The target is a dodecin domain-containing protein from an Acidimicrobiia bacterium.

Target sequence: MPDRLDSNAVKIIEIMGVSTKSYEEAVDHAVAKAAESINGITNVEIITQTATVRDGNVVRYEATVKLSFVVR

Starting nanobody, numbered straight along the chain: EVQLVESGGGTVQPGGSLRLSCEVSGTISSVNIIGWDRQAPGKQRELVATITSSDIINYADSVKGRFAISRDKDKNTVYLEMNNLKPEDTAVYYCDVRPLDFRSRRLFISWGQGTQVTVSS

All the structures and changes in binding here come from computation, and none has been measured.

The first candidate puts isoleucine in place of Leu100 and lysine in place of Arg106, both in the binder's CDR3. Leu100 rests against target Val27 and Ile46, while Arg106 forms a salt bridge with target Glu45. What the pair does, basically, is boost predicted binding, so this becomes the current lead. Ile100 sits against target Val44 and Ile46, Lys106 touches Glu45 without the salt bridge, and binder Val31 picks up target Val27. Isoleucine may fit this hydrophobic patch better, but the two edits can't be credited separately.

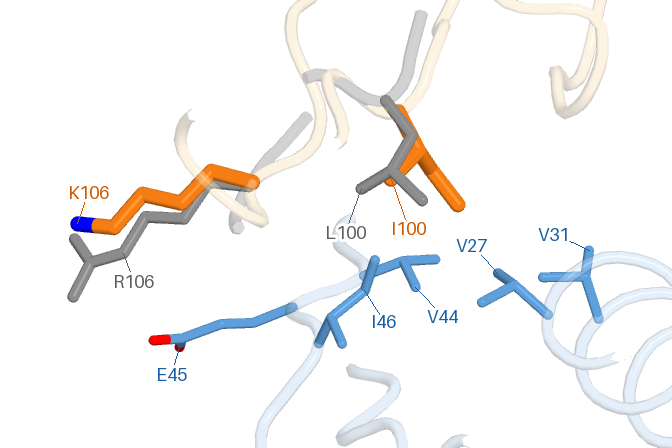
Leu100 to isoleucine and Arg106 to lysine near target Val27, Val44, Glu45 and Ile46, with old side chains gray, new ones orange and target residues blue. Only one of the repeated predictions is pictured each time, with dashes for its possible hydrogen bonds; the text follows the consensus of the predictions, so the two can differ.

Next is alanine in place of Tyr59, a CDR2 residue that only grazes target Asn39. The binder with this edit is predicted to be comparable to the current lead, which stays as it is. Ala59 still grazes Asn39, and small contacts come and go elsewhere. The tyrosine ring apparently adds little to the interface.

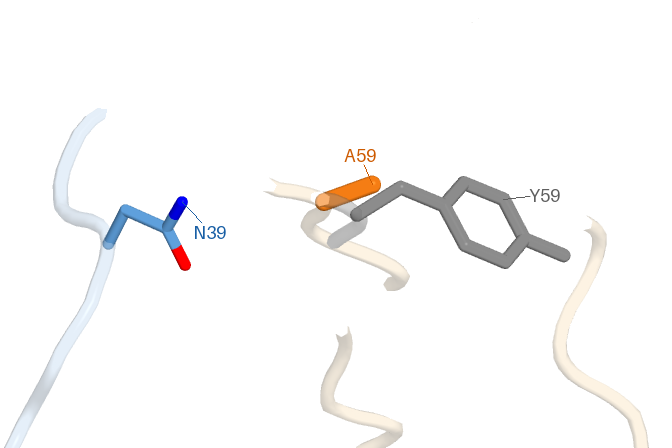
Tyr59 to alanine, beside target Asn39.

In CDR1, tyrosine goes in place of Ile33, which lies against target Val31 and Ile41. Swap it in and the nanobody ends up a far weaker predicted binder than the current lead. No reliable bound arrangement emerges, so there are no new contacts to read. A likely explanation is that a big ring with a polar tip doesn't fit a spot suited to a compact aliphatic side chain.

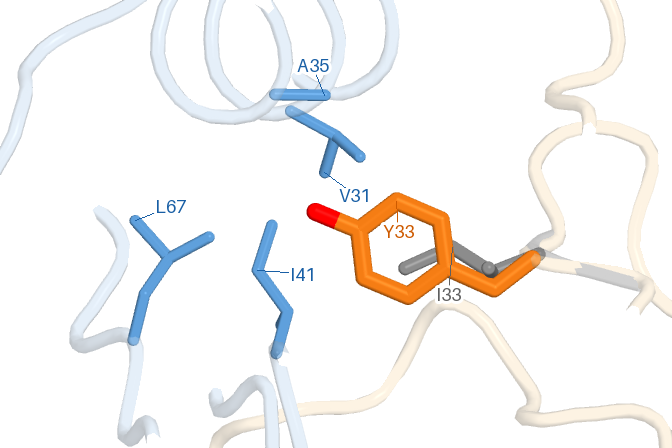
Ile33 to tyrosine, overlaid on the earlier design's pose, with target Val31, Ala35, Ile41 and Leu67.

Another candidate has alanine in place of Thr52, which makes only light contact from CDR2 with target Val31 and Ala35. What this does is sharply reduce predicted binding, leaving the complex uncertain. Such faint contacts don't explain the loss. The threonine may help hold CDR2 in shape.

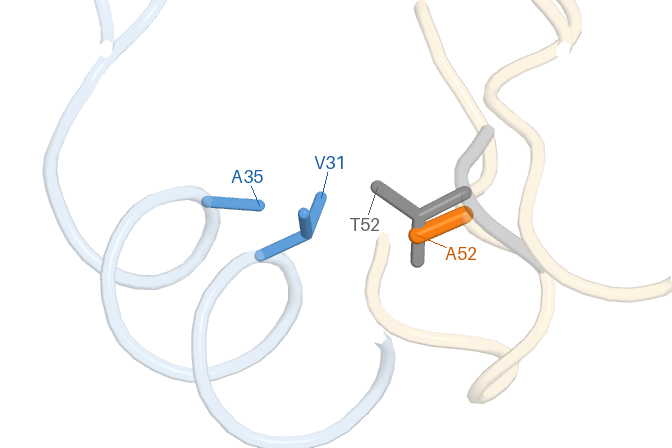
Thr52 to alanine, near target Val31 and Ala35.

Now take lysine in place of Arg98 in CDR3. The arginine hydrogen-bonds to the backbone of target Thr42, but also presses against target Arg4, another positive charge. The binder with Lys98 is a stronger predicted hit and becomes the current lead. Lys98 just brushes target Ile41, binder Leu47 gains contact with target Asn39, and binder Lys106 eases off Glu45. Lysine is positive too, so the benefit may come from fitting a slimmer group beside Arg4.

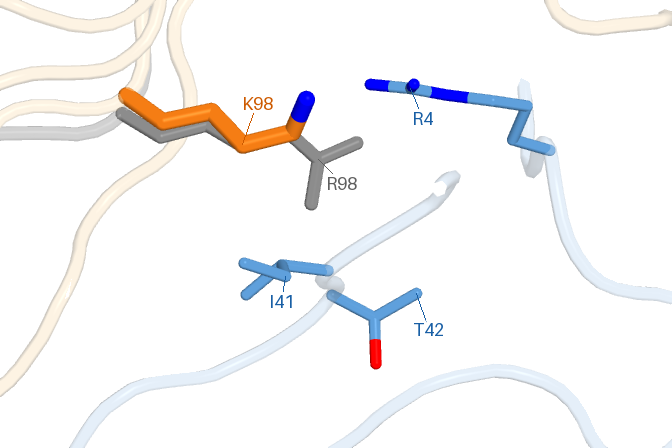
Arg98 to lysine, with target Arg4, Ile41 and Thr42.

Phenylalanine then goes in place of the binder's Val31, a CDR1 residue lying against Glu24, Val27 and Asp28 on the target helix. Swap in that ring and predicted binding ends up far weaker, with no trustworthy placement on the target. There is probably too little room this close to the helix.

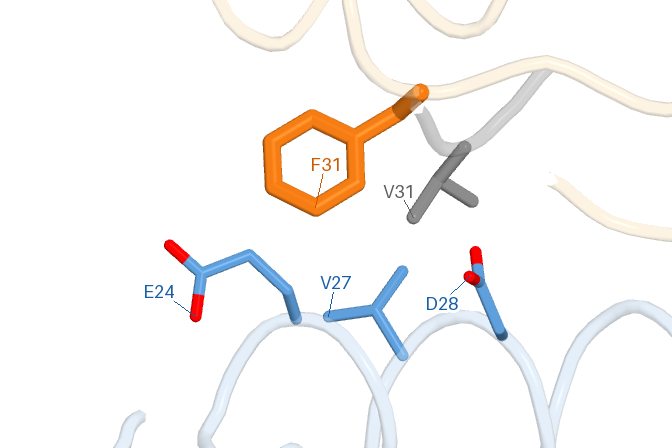
Binder Val31 to phenylalanine, facing target Glu24, Val27 and Asp28.

Three CDR3 edits come together: phenylalanine in place of Ile100, glycine in place of Arg105 and isoleucine in place of Leu107. Ile100 touches target Val44 and Ile46. Arg105 pairs backbone to backbone with target Ile46 and hydrogen-bonds to Gln49, while Leu107 pairs with target Val44 and touches Asn43. What the set does is cut predicted binding drastically, and no dependable complex results. Backbone pairing needs a well-positioned chain, which glycine's flexibility or the reshaped side chains nearby could disturb.

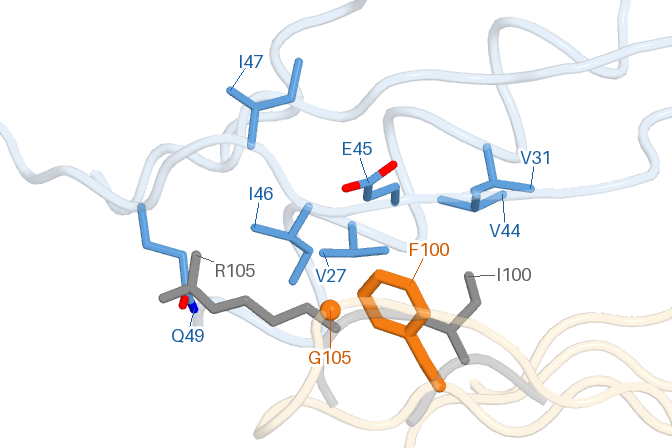
Arg105 to glycine and Ile100 to phenylalanine, near target Val27, Val44, Ile46 and Gln49.

The next candidate uses glutamate in place of Ile33 and leucine in place of Phe102. Ile33 meets target Val31 and Ile41, and Phe102 in CDR3 covers target Glu24, Val27 and Ile46. The binder with both edits is a far weaker predicted hit than the current lead, and its position is unresolved. Burying a charge among hydrophobic residues is a plausible cause, though losing the ring may contribute.

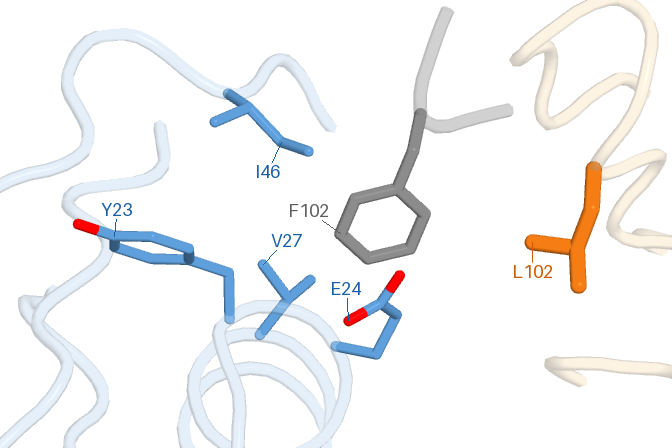
Phe102 to leucine, overlaid on the earlier design's pose, with target Tyr23, Glu24, Val27 and Ile46.

Then come alanine in place of Ser54, aspartate in place of Lys98 and arginine in place of Ser104. Ser54 hydrogen-bonds from CDR2 to target Asp28, Lys98 brushes target Ile41, and Ser104 has no consistent partner. Swap these in and the binder is expected to be much weaker, with no clear docking geometry. The missing hydroxyl or the rearranged CDR3 charges could be responsible.

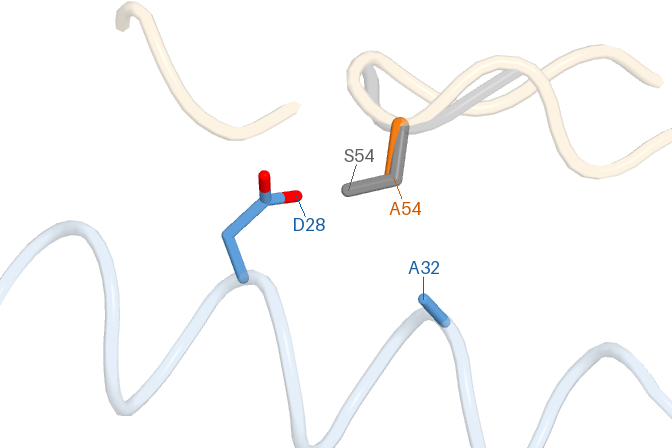
Ser54 to alanine, overlaid on the earlier design's pose, near target Asp28 and Ala32.

Leucine in place of Ile56 is paired with valine in place of Phe102. Ile56 in CDR2 lies along target Ala32, Ala35 and Glu36, while Phe102 spans target Glu24, Val27 and Ile46. Basically, this pair greatly reduces predicted binding and gives no reliable complex. Valine may be too short to bridge helix and strand, but the leucine's effect can't be separated out.

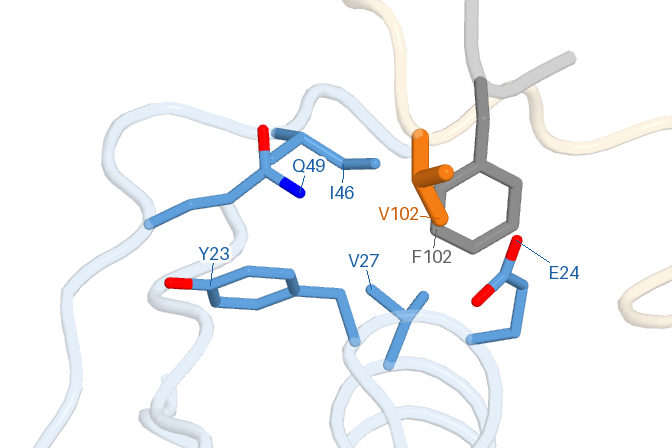
Phe102 to valine, among target Tyr23, Glu24, Val27 and Ile46.

Within CDR3, a candidate puts glutamine in place of Asp96, tryptophan in place of Phe102 and glutamine in place of Leu107. Asp96 has no steady contact in the current lead, Phe102 sits by target Val27 and Ile46, and Leu107 lies on target Asn43 and Val44. The binder with all three is a far weaker predicted hit, without a credible bound structure. Tryptophan might crowd its site, and polar Gln107 might suit the strand poorly.

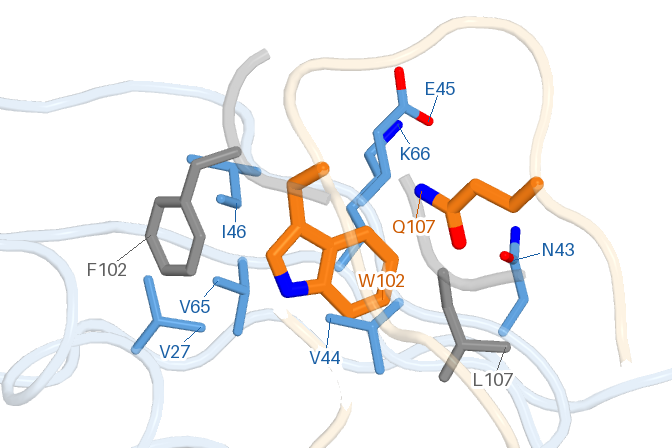
Phe102 to tryptophan and Leu107 to glutamine, overlaid on the earlier design's pose, near target Val27, Asn43, Val44 and Ile46.

Next are arginine in place of Ser54, leucine in place of Phe102 and valine in place of Leu107. The old residues contact target Asp28, the patch around Val27 and Ile46, and the strand at Asn43 and Val44, respectively. Swap in this trio and predicted binding ends up far weaker, with the placement in doubt. Two smaller hydrophobic side chains could leave gaps. Phe102 is a recurring suspect, but none of these combinations isolates it.

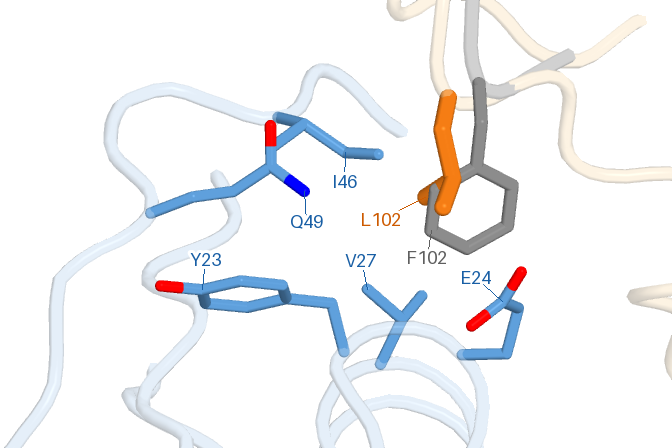
Phe102 to leucine, with target Tyr23, Glu24, Val27, Ile46 and Gln49.

Tyrosine in place of Ser53 changes CDR2's other hydrogen bond donor to target Asp28. What it does is reduce predicted binding. Tyr53 leans on Asp28 without the hydrogen bond, and binder Phe102 gains contact with target Tyr23. The added packing seems a poor trade for a short hydroxyl well placed against a carboxylate.

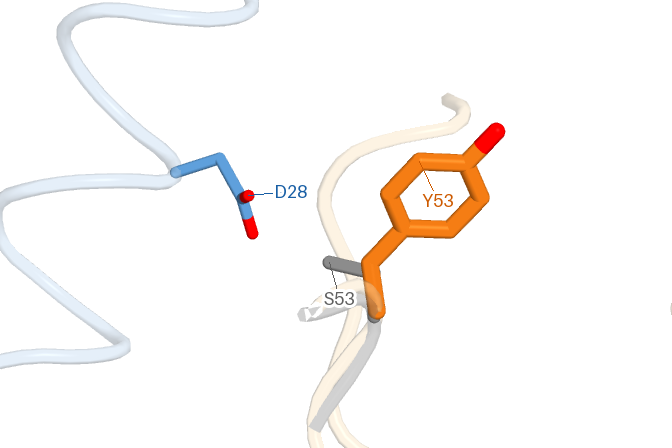
Ser53 to tyrosine, beside target Asp28.

Another candidate has serine in place of Asp96, which lacks a steady partner, and histidine in place of Lys106, which skims target Val44 and Glu45. The binder with these is a comparable predicted hit to the current lead, so neither is kept. Ser96 also finds no partner, His106 rests on Glu45, and binder Lys98 gains a hydrogen bond to the backbone of target Ile41. Both edited positions look fairly tolerant.

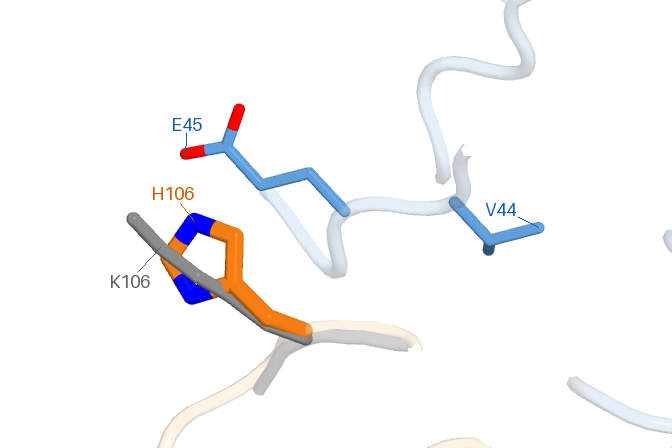
Lys106 to histidine, near target Val44 and Glu45.

Now valine goes in place of Ile56, over target Ala32, Ala35 and Glu36. Swap it in and the nanobody ends up a stronger predicted binder, taking over as the current lead. Val56 touches the same residues, so the contacts alone don't explain the gain. Perhaps dropping one carbon while keeping the beta branch lets it sit more comfortably on the helix.

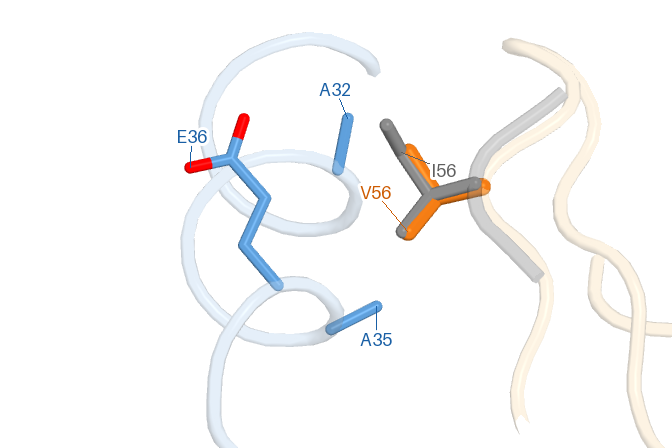
Ile56 to valine, against target Ala32, Ala35 and Glu36.

On that background come lysine in place of Ser54, methionine in place of Leu107 and lysine in place of Phe108. Ser54 hydrogen-bonds to target Asp28, Leu107 lies along target Asn43 and Val44, and Phe108 has no lasting target contact. What these edits do is boost predicted binding, and all three enter the current lead. Lys54 trades the hydrogen bond for packing against target Asp28 and Ala32. Met107 keeps leucine's contacts, including the backbone pairing, and Lys108 remains without a partner. Extra positive charge may complement the acidic helix, or flexible methionine may settle better on the strand, but the individual contributions are unknown.

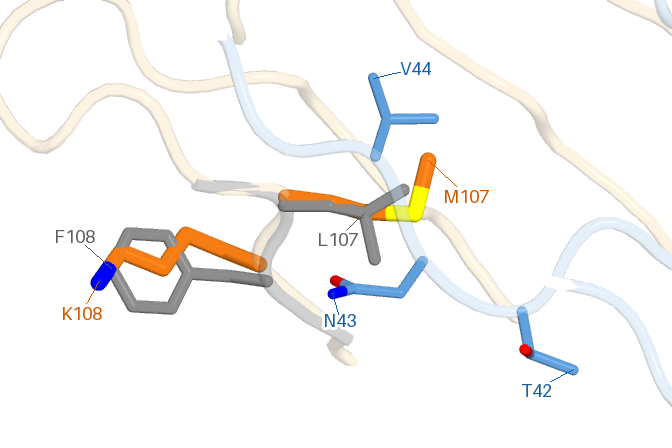
Leu107 to methionine and Phe108 to lysine, with target Thr42, Asn43 and Val44.

Next is asparagine in place of Lys98, whose charge sits near target Arg4 in the current lead. The binder with Asn98 is a weaker predicted hit. Asn98 makes no steady target contact, although binder Asp96 gains a salt bridge to Arg4 and Met107 reaches target Thr42. So simple charge repulsion can't be the whole story at this position. Lysine may offer a useful balance of reach, charge and slimness.

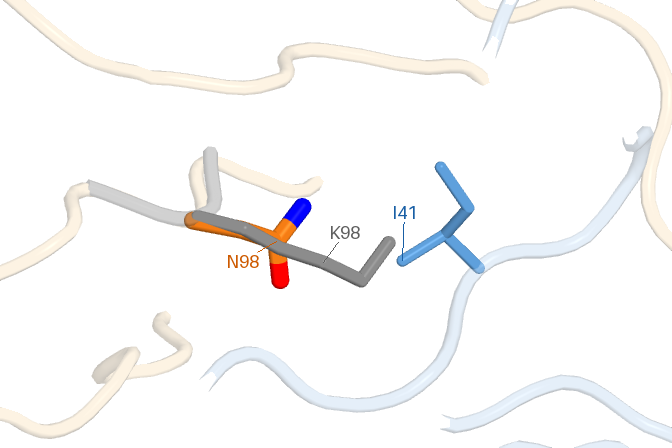
Lys98 to asparagine, near target Ile41.

A CDR2 candidate puts asparagine in place of Thr50, proline in place of Thr52 and leucine in place of Asn58. Thr50 grazes target Asn39, and Thr52 grazes target Ala32 and Ala35. Asn58 hydrogen-bonds to the target backbone at Ala35 and Ile38 and touches Asn39. Swap these in and predicted binding ends up far weaker. Asn50 has no steady partner, Pro52 rests on Ala35, and Leu58 makes only glancing contacts. Binder Lys54 gains a salt bridge to target Glu25, but Ser53 loses its bond to Asp28, and binder Val31 leaves target Val27 and Asp28. This suggests the loops shift, perhaps because leucine can't donate those hydrogen bonds or proline reshapes the backbone.

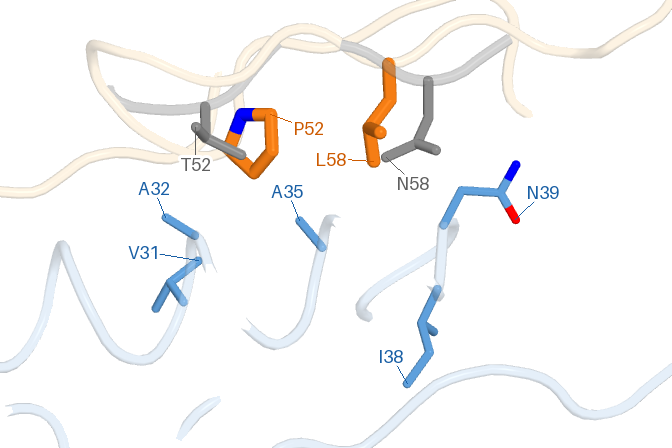
Asn58 to leucine and Thr52 to proline, near target Ala32, Ala35, Ile38 and Asn39.

Methionine in place of Phe102 replaces the ring that touches target Tyr23, Glu24, Val27 and Ile46. What it does, basically, is leave predicted binding as it was, so the current lead keeps phenylalanine. Met102 reaches the same residues, while binder Ser30 gains a hydrogen bond to target Glu24 and Ile100 loses target Val27. A long hydrophobic side chain apparently serves here without being aromatic.

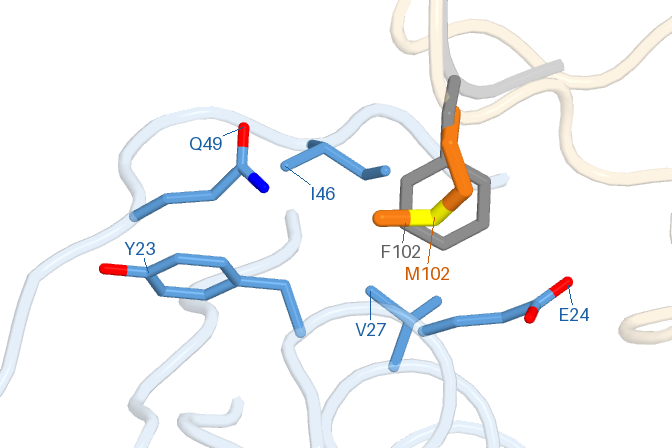
Phe102 to methionine, among target Tyr23, Glu24, Val27 and Ile46.

The best design overall carries Lys54, Val56, Lys98, Ile100, Lys106, Met107 and Lys108. It is predicted to bind far better than the starting nanobody, and its interface is modelled with confidence.

Final sequence: EVQLVESGGGTVQPGGSLRLSCEVSGTISSVNIIGWDRQAPGKQRELVATITSKDVINYADSVKGRFAISRDKDKNTVYLEMNNLKPEDTAVYYCDVKPIDFRSRKMKISWGQGTQVTVSS

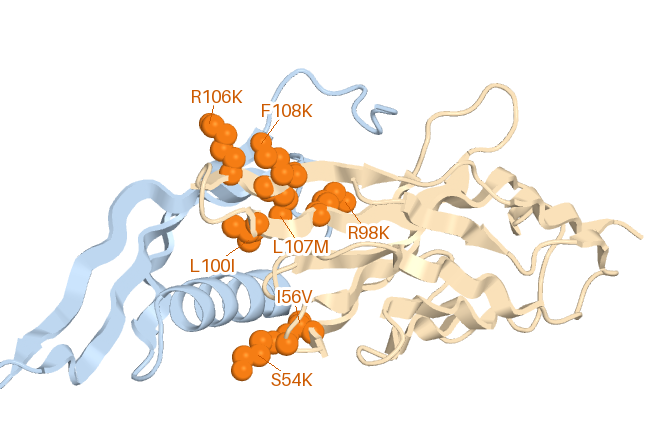
The whole final complex, with the target pale blue, the binder pale orange and side chains that differ from the start as orange spheres.

For this target, the predictions favor a binder that holds both the helix and the neighboring strand. Along the helix, they favor compact hydrophobic residues at binder positions 31, 33 and 56, a small hydrogen bond donor at 53 for target Asp28, and keeping Thr52 despite its light contact. Binder Asn58 supplies hydrogen bonds to the target backbone where the helix ends.

Along the strand, the favored designs pair the backbones of binder residues 105 and 107 with target Ile46 and Val44. They cover the hydrophobic patch between strand and helix with an aliphatic residue at 100 and phenylalanine or methionine at 102. Lysine is preferred at 98 over both arginine and asparagine, whereas Ile100, Met107 and the lysines at 54, 106 and 108 are supported only as parts of combinations.

The clearest things to avoid, going by the predictions, are aromatic bulk at binder positions 31, 33 and 53, and alanine at 52. Combinations that put a charge at 33, remodel CDR2 around Asn58, or place leucine, valine or tryptophan at 102 are also strongly disfavored, though the blame can't be pinned on one edit.